# Side-chain changes in a minibinder against ClpV1

The starting design was an 89-residue helical minibinder that laid its second and third helices against the Clp R domain of ClpV1, an AAA+ ATPase from Pseudomonas aeruginosa. All structures here were predicted, and every outcome was computed from their interfaces rather than measured.

Target sequence: FGKLNSLAYKAIEAATVFCKLRGNPYVELVHWFHQILQLPDSDLHQIVRQSGIDPARLAKDLTEALDRLPRGSTSITDLSSHVEEAVERGWVYGSLMFGESQVRTGYLVIGILKTPSLRHALTGLSAEFAKLKVEALTERFD

Starting design: SSLKEQIRQAIEILLAGKNAGKSIERLDRANDSEVIEMAKLVSLMGMYIIRDNIGEAHKDPRLVALIRTVKEVLAQTNFPDLKEFFDKL

From binder helix 3, Leu41, Val42, Leu44 and Met45 covered a largely hydrophobic patch formed by target Trp91, Val92, Tyr93, Ser95 and Leu96. Further along, binder Tyr48 hydrogen-bonded to target Glu88, and binder Asp52 paired with target Arg89. From helix 2, Ser23 and Arg26 hydrogen-bonded to the backbone near the end of the same target helix.

1. Binder Ile11, in helix 1 and without steady target contact, was changed to Gln. The mutant was a far poorer predicted binder and could not be placed reliably on the target. Ile11 may support the binder's own hydrophobic packing, a job poorly suited to an amide.

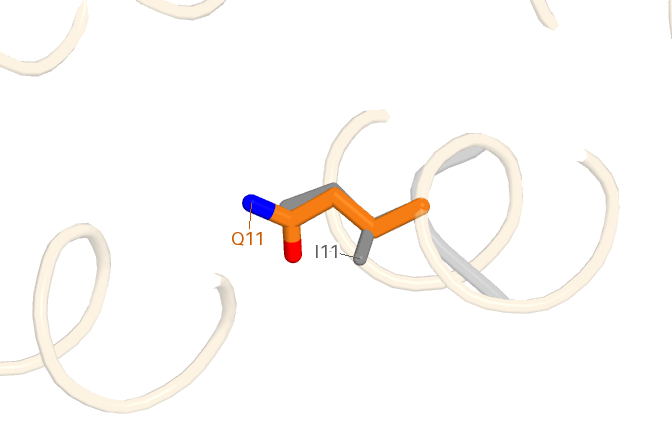
Ile11 to Gln, with the old binder overlaid on the new pose; old side chains are gray, new ones orange, and target residues, when near enough to draw, blue. The close-ups each come from a single predicted structure, whose polar contacts are dashed; the description keeps to bonds found in a majority of the models.

2. Binder Lys18, resting against target Asp142 from helix 2, became Glu, and Glu56, off the interface in helix 3, became Leu. Predicted binding was about the same, and neither change was kept. Glu18 formed a salt bridge with target Lys114 but also approached target Glu135, so attraction and repulsion may have cancelled.

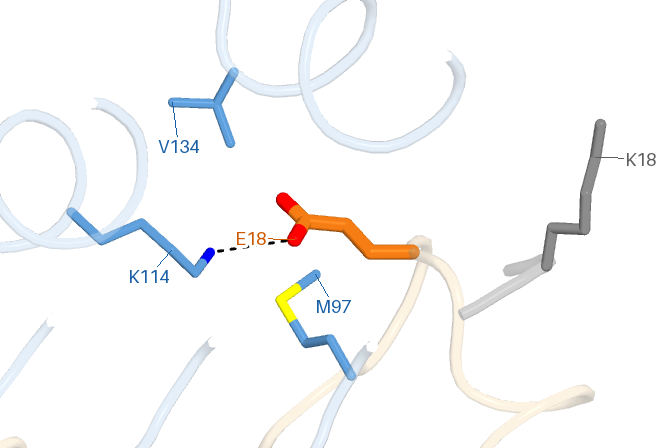
Lys18 to Glu, overlaid on the new pose, with target Met97, Lys114 and Val134.

3. Asn19 to His altered a helix 2 residue that grazed target Met97, Phe98, Thr138 and Asp142, while Val42 to Met altered one lying against target Leu96. The pair was far inferior by the score. No dependable pose emerged; the longer Met may have crowded Leu96, though His19 could also have been responsible.

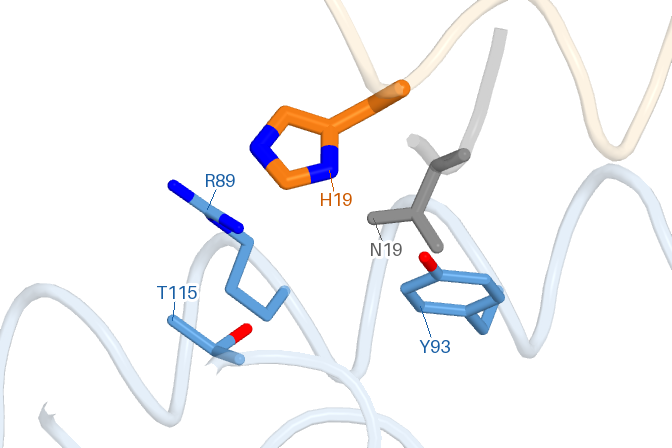
Asn19 to His, overlaid on the new pose, with target Arg89, Tyr93 and Thr115.

4. The binder took Ser23 to Leu, Arg26 to Met and Glu37 to His together. Ser23 had bonded to the backbone of target Leu96, and Arg26 to that of Leu96 and Met97, while Glu37 had no regular partner. The changes were expected to hurt badly, and the binder's placement became uncertain. Neither Leu nor Met can donate those side-chain hydrogen bonds, a plausible cause.

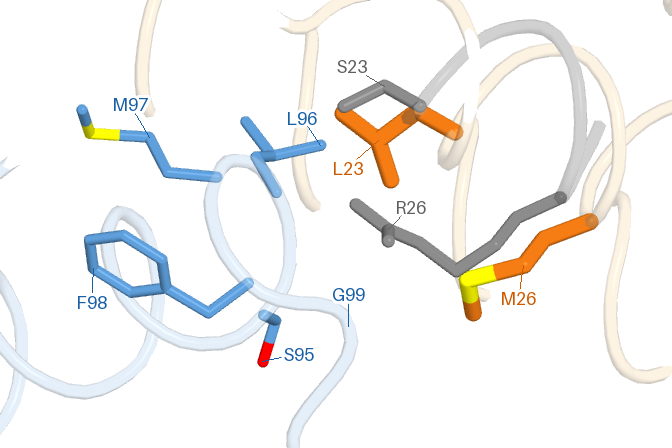
Arg26 to Met and Ser23 to Leu beside target Ser95 through Gly99.

5. Binder Val42, packed against target Leu96 from helix 3, was changed to Ala. This gave a better predicted binder, which became the working design. Ala42 only brushed Leu96, and no new contacts appeared. Perhaps the branched Val was a little too bulky for the helices to settle comfortably together.

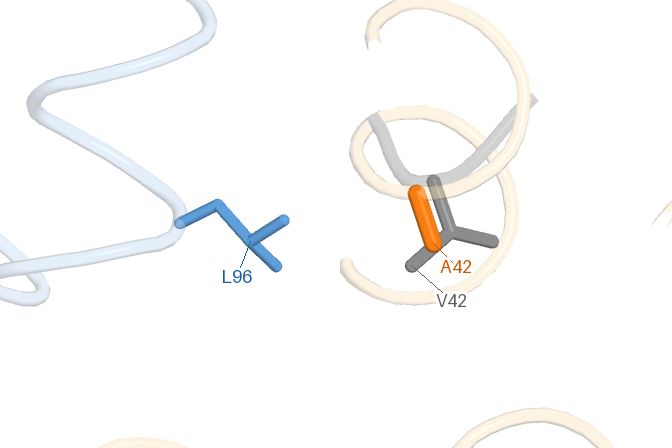
Val42 to Ala opposite target Leu96.

6. Binder Arg26, which held the backbone of target Leu96 and Met97, became Thr. Binder Tyr48, which bonded to target Glu88 and lay across Arg89, Val92 and Tyr93, became Lys. These changes were predicted to destabilize the complex severely, leaving no trustworthy pose. Thr probably lacked the reach of Arg, while Lys would replace a broad ring with a positive charge near target Arg89.

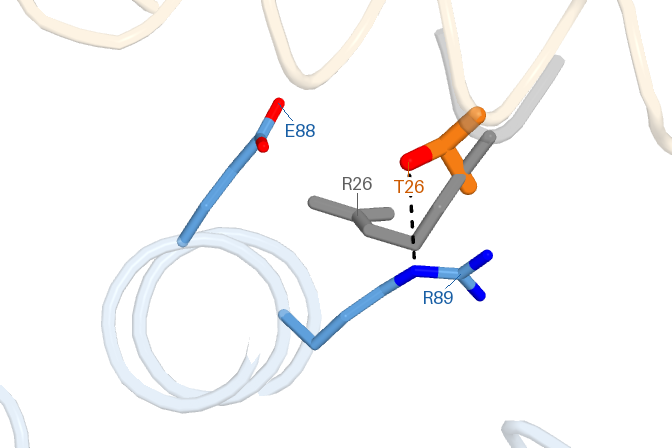
Arg26 to Thr, overlaid on the new pose, with target Glu88 and Arg89.

7. Binder Asn19, now hydrogen-bonded to target Thr138, was changed to Tyr, and Met38, skimming target Leu96 from helix 3, to Trp. By the score this was roughly a tie, so the working design stood. Tyr19 lay against target Met97 and Thr138 and bonded to the Glu139 backbone, while Trp38 leaned on Leu96. The contacts do not explain why these additions brought no gain.

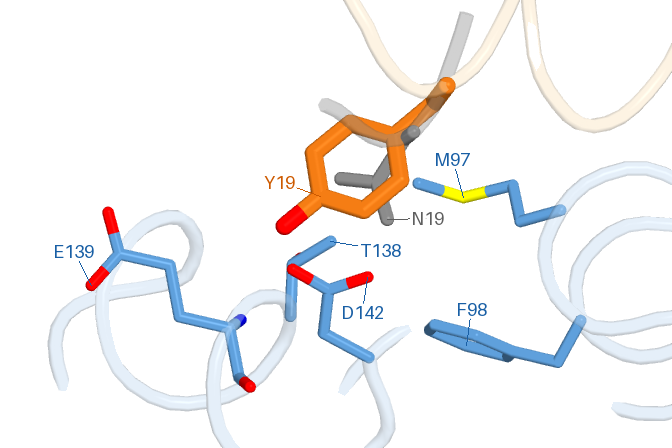
Asn19 to Tyr among target Met97, Phe98, Thr138, Glu139 and Asp142.

8. Lys40 to Phe replaced a residue of binder helix 3 that had no lasting contact with the target. It was expected to hurt greatly, and the model found no convincing arrangement of the complex. Interface contacts offer no explanation, though the binder's own helix may have favored a polar residue here.

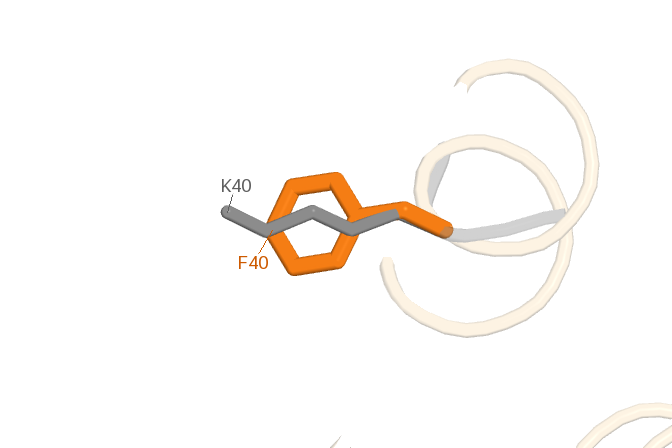
Lys40 to Phe, overlaid on the new pose, with no target residue near enough to draw.

9. Met38 to Trp was paired with Met45 to Tyr; these binder methionines had grazed target Leu96 and rested on target Tyr93, respectively. The result was a much poorer predicted binder. Trp38 met Leu96, and Tyr45 spread across target Val92, Tyr93 and Leu96. Since Trp38 had been tolerated in mutant 7, suspicion fell on Tyr45, whose rigid ring and hydroxyl may fit this patch less well than flexible Met.

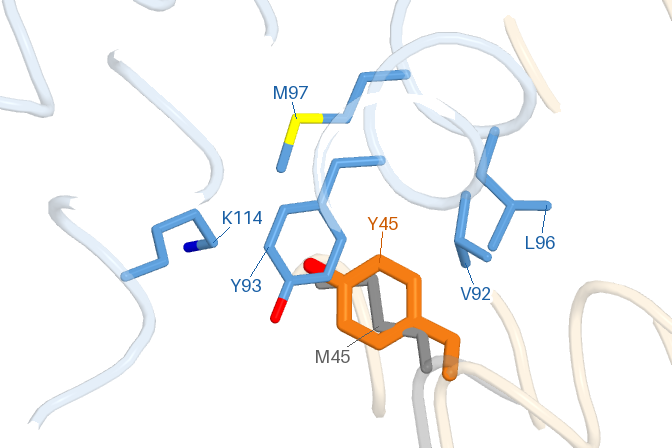
Met45 to Tyr with target Val92, Tyr93, Leu96, Met97 and Lys114.

10. This mutant combined Asn19 to Gln, Ala42 to Val and Ala65 to Lys. Asn19 had bonded to target Thr138, Ala42 had lightly touched target Leu96, and Ala65 lay off the interface in helix 4. It was far inferior by the score and had no well-defined pose. Restoring Val presumably gave back the earlier gain, but the size of the loss suggests the other changes contributed.

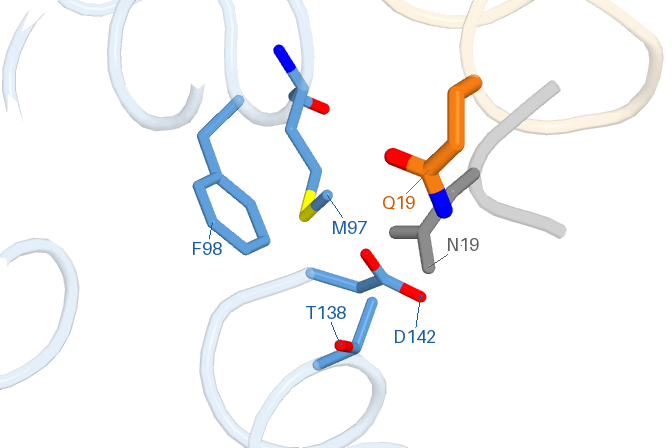
Asn19 to Gln near target Met97, Phe98, Thr138 and Asp142.

11. Ser23 to Met and Arg26 to Tyr replaced the binder residues holding the target backbone at Leu96, and Asp52 to Gln replaced one that paired with target Arg89 and touched Pro116. Together they were predicted to destabilize the complex greatly. The binder found no reliable position, plausibly because polar anchors on both helices were disturbed at once.

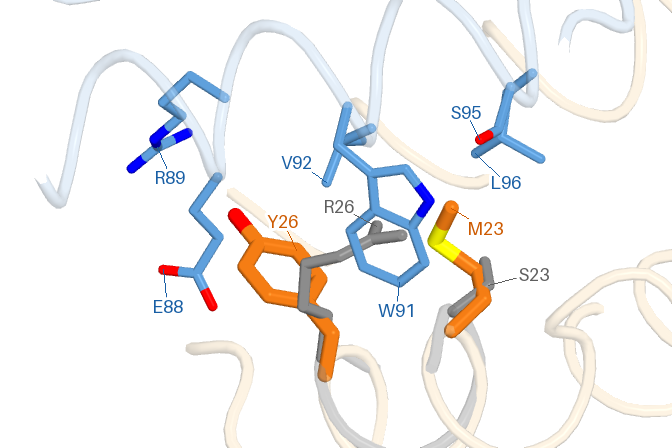
Arg26 to Tyr and Ser23 to Met, overlaid on the new pose, with target residues including Trp91, Val92 and Leu96.

12. In binder helix 2, Asn19, bonded to target Thr138, became His, and Ser23, bonded to the target Leu96 backbone, became Trp. A far poorer predicted binder resulted. His19 touched Thr138 without the hydrogen bond, and Trp23 lay on Leu96 while keeping a backbone bond. Binder Arg26, however, traded its bonds to target Leu96 and Met97 for one to Ser95, suggesting that the large indole had displaced it.

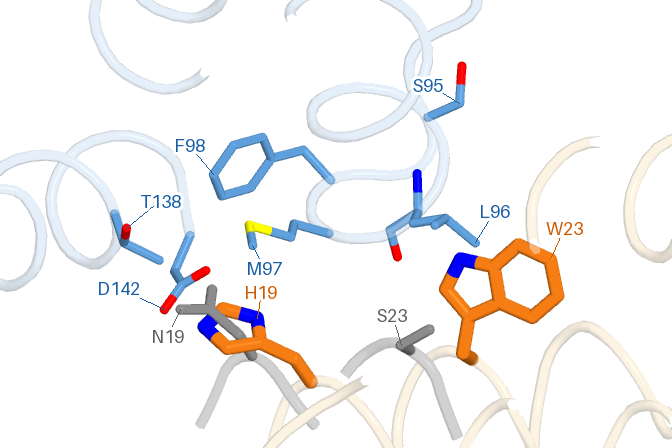
Asn19 to His and Ser23 to Trp with target Ser95 through Phe98, Thr138 and Asp142.

13. Binder helix 3 received Glu34 to Gln, Ala42 to Val and Tyr48 to Phe. Glu34 had no steady partner, Ala42 just reached target Leu96, and Tyr48 bonded to target Glu88. The combination was expected to hurt severely, and its pose was unresolved. Val had already proved less favorable than Ala, but the three contributions could not be separated.

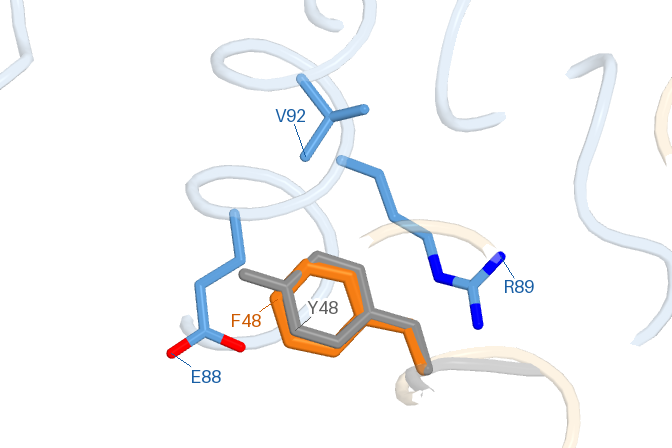
Tyr48 to Phe, overlaid on the new pose, with target Glu88, Arg89 and Val92.

14. Ser23 to Val and Tyr48 to Phe replaced binder residues hydrogen-bonded to the target's Leu96 backbone and Glu88, respectively. The pair was predicted to stabilize the complex, and both joined Ala42 in the working design. Val23 nestled against target Leu96 and Met97, while Phe48 kept the ring's contacts with target Glu88, Arg89, Val92 and Tyr93. Compact nonpolar packing apparently outweighed the lost hydrogen bonds, though neither change could be credited alone.

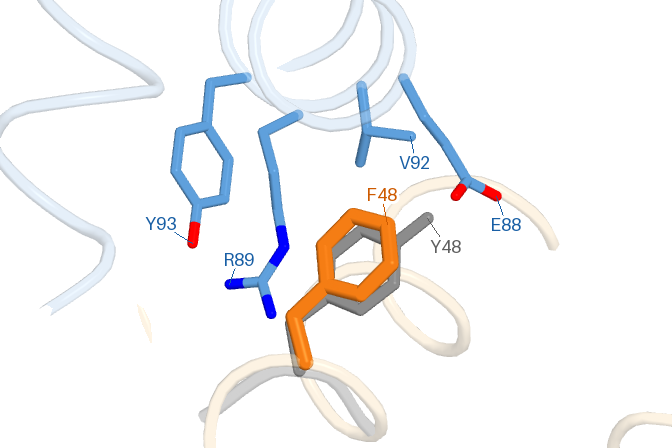
Tyr48 to Phe against target Glu88, Arg89, Val92 and Tyr93.

15. Binder Leu15, a loop residue resting on target Met97, was changed to Trp. The mutant was inferior by the score and was set aside. Trp15 reached both Leu96 and Met97 of the target, but binder Val23 lost its contact with Leu96, as though the two side chains competed for one surface.

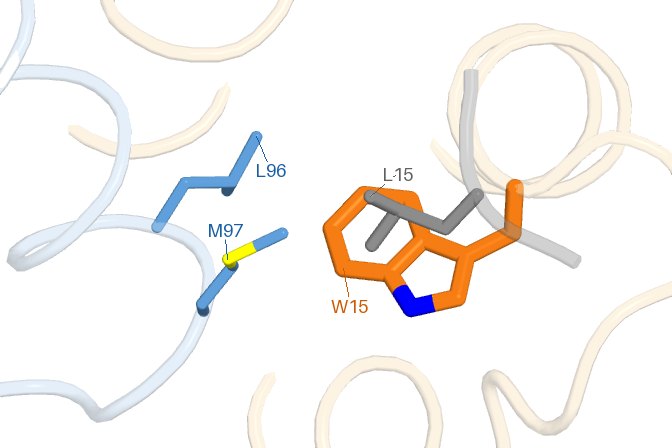
Leu15 to Trp beside target Leu96 and Met97.

16. Arg26 to Lys came with Ala42 to Val and Phe48 to Tyr. Arg26 had been bonding to the backbone of target Ser95 and Leu96, Ala42 grazing Leu96, and Phe48 covering target Glu88, Arg89, Val92 and Tyr93. This was a much poorer predicted binder. Lys26 held only Ser95, Val42 pressed on Leu96, and Tyr48 touched only Arg89 and Val92. Binder Leu15 and Val23 also lost target Met97, suggesting a general loosening.

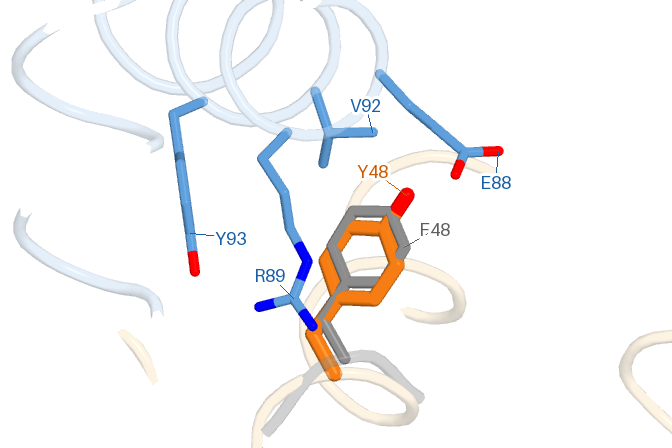
Phe48 to Tyr with target Glu88, Arg89, Val92 and Tyr93.

17. Binder Asn19, lying against target Thr138, was changed to Ile, along with Ala16 to Lys in the loop and Val64 to Ile in helix 4, both off the interface. The set was expected to help slightly, and all three entered the working design. Ile19 contacted target Met97, Phe98 and Thr138, and binder Lys18 gained a salt bridge to target Asp142. Lys16 and Ile64 made no steady target contact, so hydrophobic packing by Ile19 was the likeliest reason, though unproven.

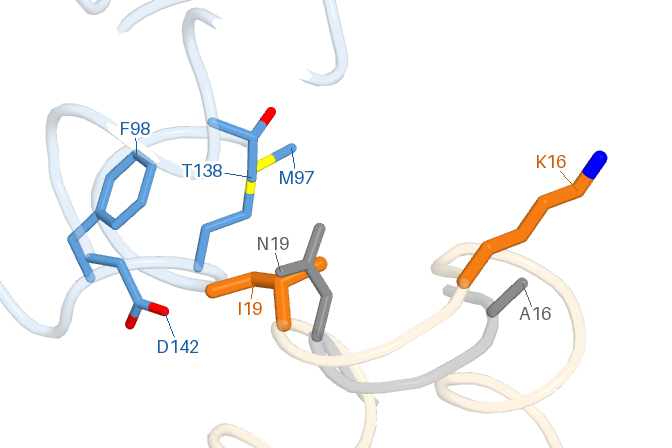
Asn19 to Ile and Ala16 to Lys, with target Met97, Phe98, Thr138 and Asp142.

18. The changes were Lys18 to Glu, Ile19 to Gln and Met45 to Lys. On the target, Lys18 had paired with Asp142, Ile19 had covered Met97, Phe98 and Thr138, and Met45 had touched Tyr93. The mutant was far inferior by the score, with no credible docking. Placing a charge against the hydrophobic patch was probably costly, and the other changes may have weakened the hold of helix 2.

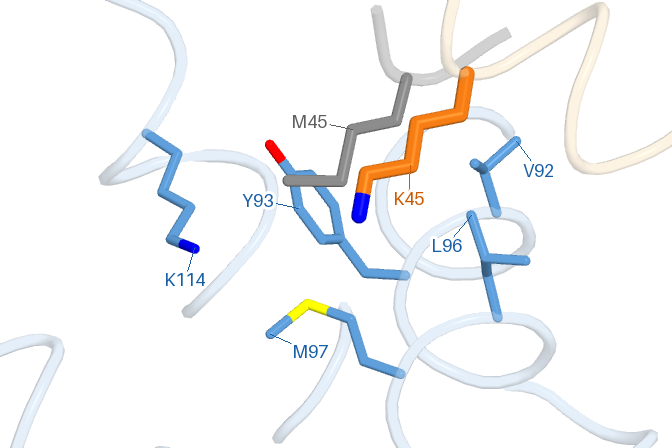
Met45 to Lys with target Val92, Tyr93, Leu96, Met97 and Lys114.

19. Binder Arg26, hydrogen-bonded to the backbone of target Leu96, was changed to Val. This alone was predicted to destabilize the complex severely, and the binder could no longer be placed with confidence. A short nonpolar side chain cannot make that bond, which suggests that losing Arg26 also contributed in mutants 4, 6, 11 and 16.

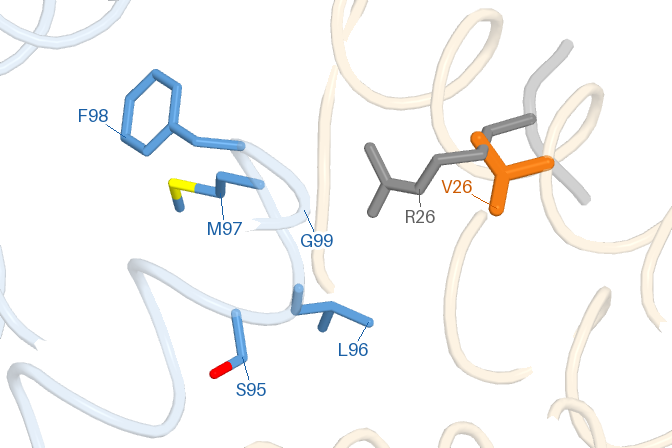
Arg26 to Val beside target Ser95 through Gly99.

The best design overall was mutant 17, carrying Ala16 to Lys, Asn19 to Ile, Ser23 to Val, Val42 to Ala, Tyr48 to Phe and Val64 to Ile. It was a far better predicted binder than the start, with a confidently modelled interface.

Final design: SSLKEQIRQAIEILLKGKIAGKVIERLDRANDSEVIEMAKLASLMGMFIIRDNIGEAHKDPRLIALIRTVKEVLAQTNFPDLKEFFDKL

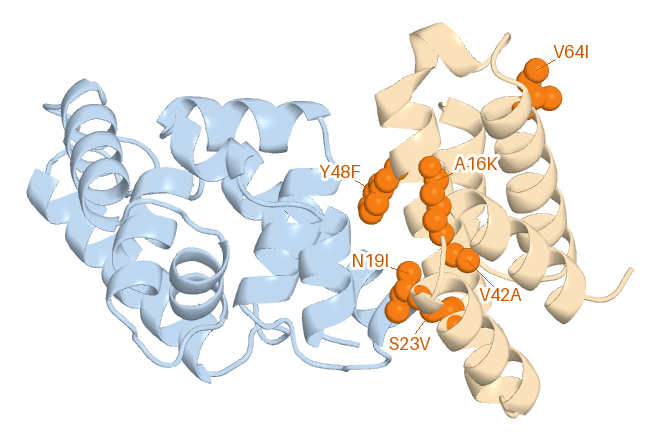
The final complex, with the target pale blue, the binder pale orange and side chains that differ from the start as orange spheres.

The predictions favor a close, nonpolar fit over target Val92, Tyr93, Leu96 and Met97. On binder helix 3, that means Leu41, Leu44 and Met45, a residue as small as Ala at 42, and an aromatic ring at 48, where the hydroxyl is dispensable. On helix 2, they favor branched aliphatic residues at 19 and 23, although both arrived alongside other changes.

Around this patch, the best-supported polar anchor is binder Arg26, reaching the target backbone at Leu96. The favored design also pairs binder Asp52 with target Arg89, and binder Lys18 and Lys22 with target Asp142, though none of these salt bridges was tested alone. The predictions argue against replacing Arg26, enlarging Ala42 or putting Trp at 15 and, from combined changes only, against Trp at 23 and Tyr or Lys at 45. They also favor keeping binder Ile11 and Lys40, where single changes were very costly even though neither residue steadily touched the target.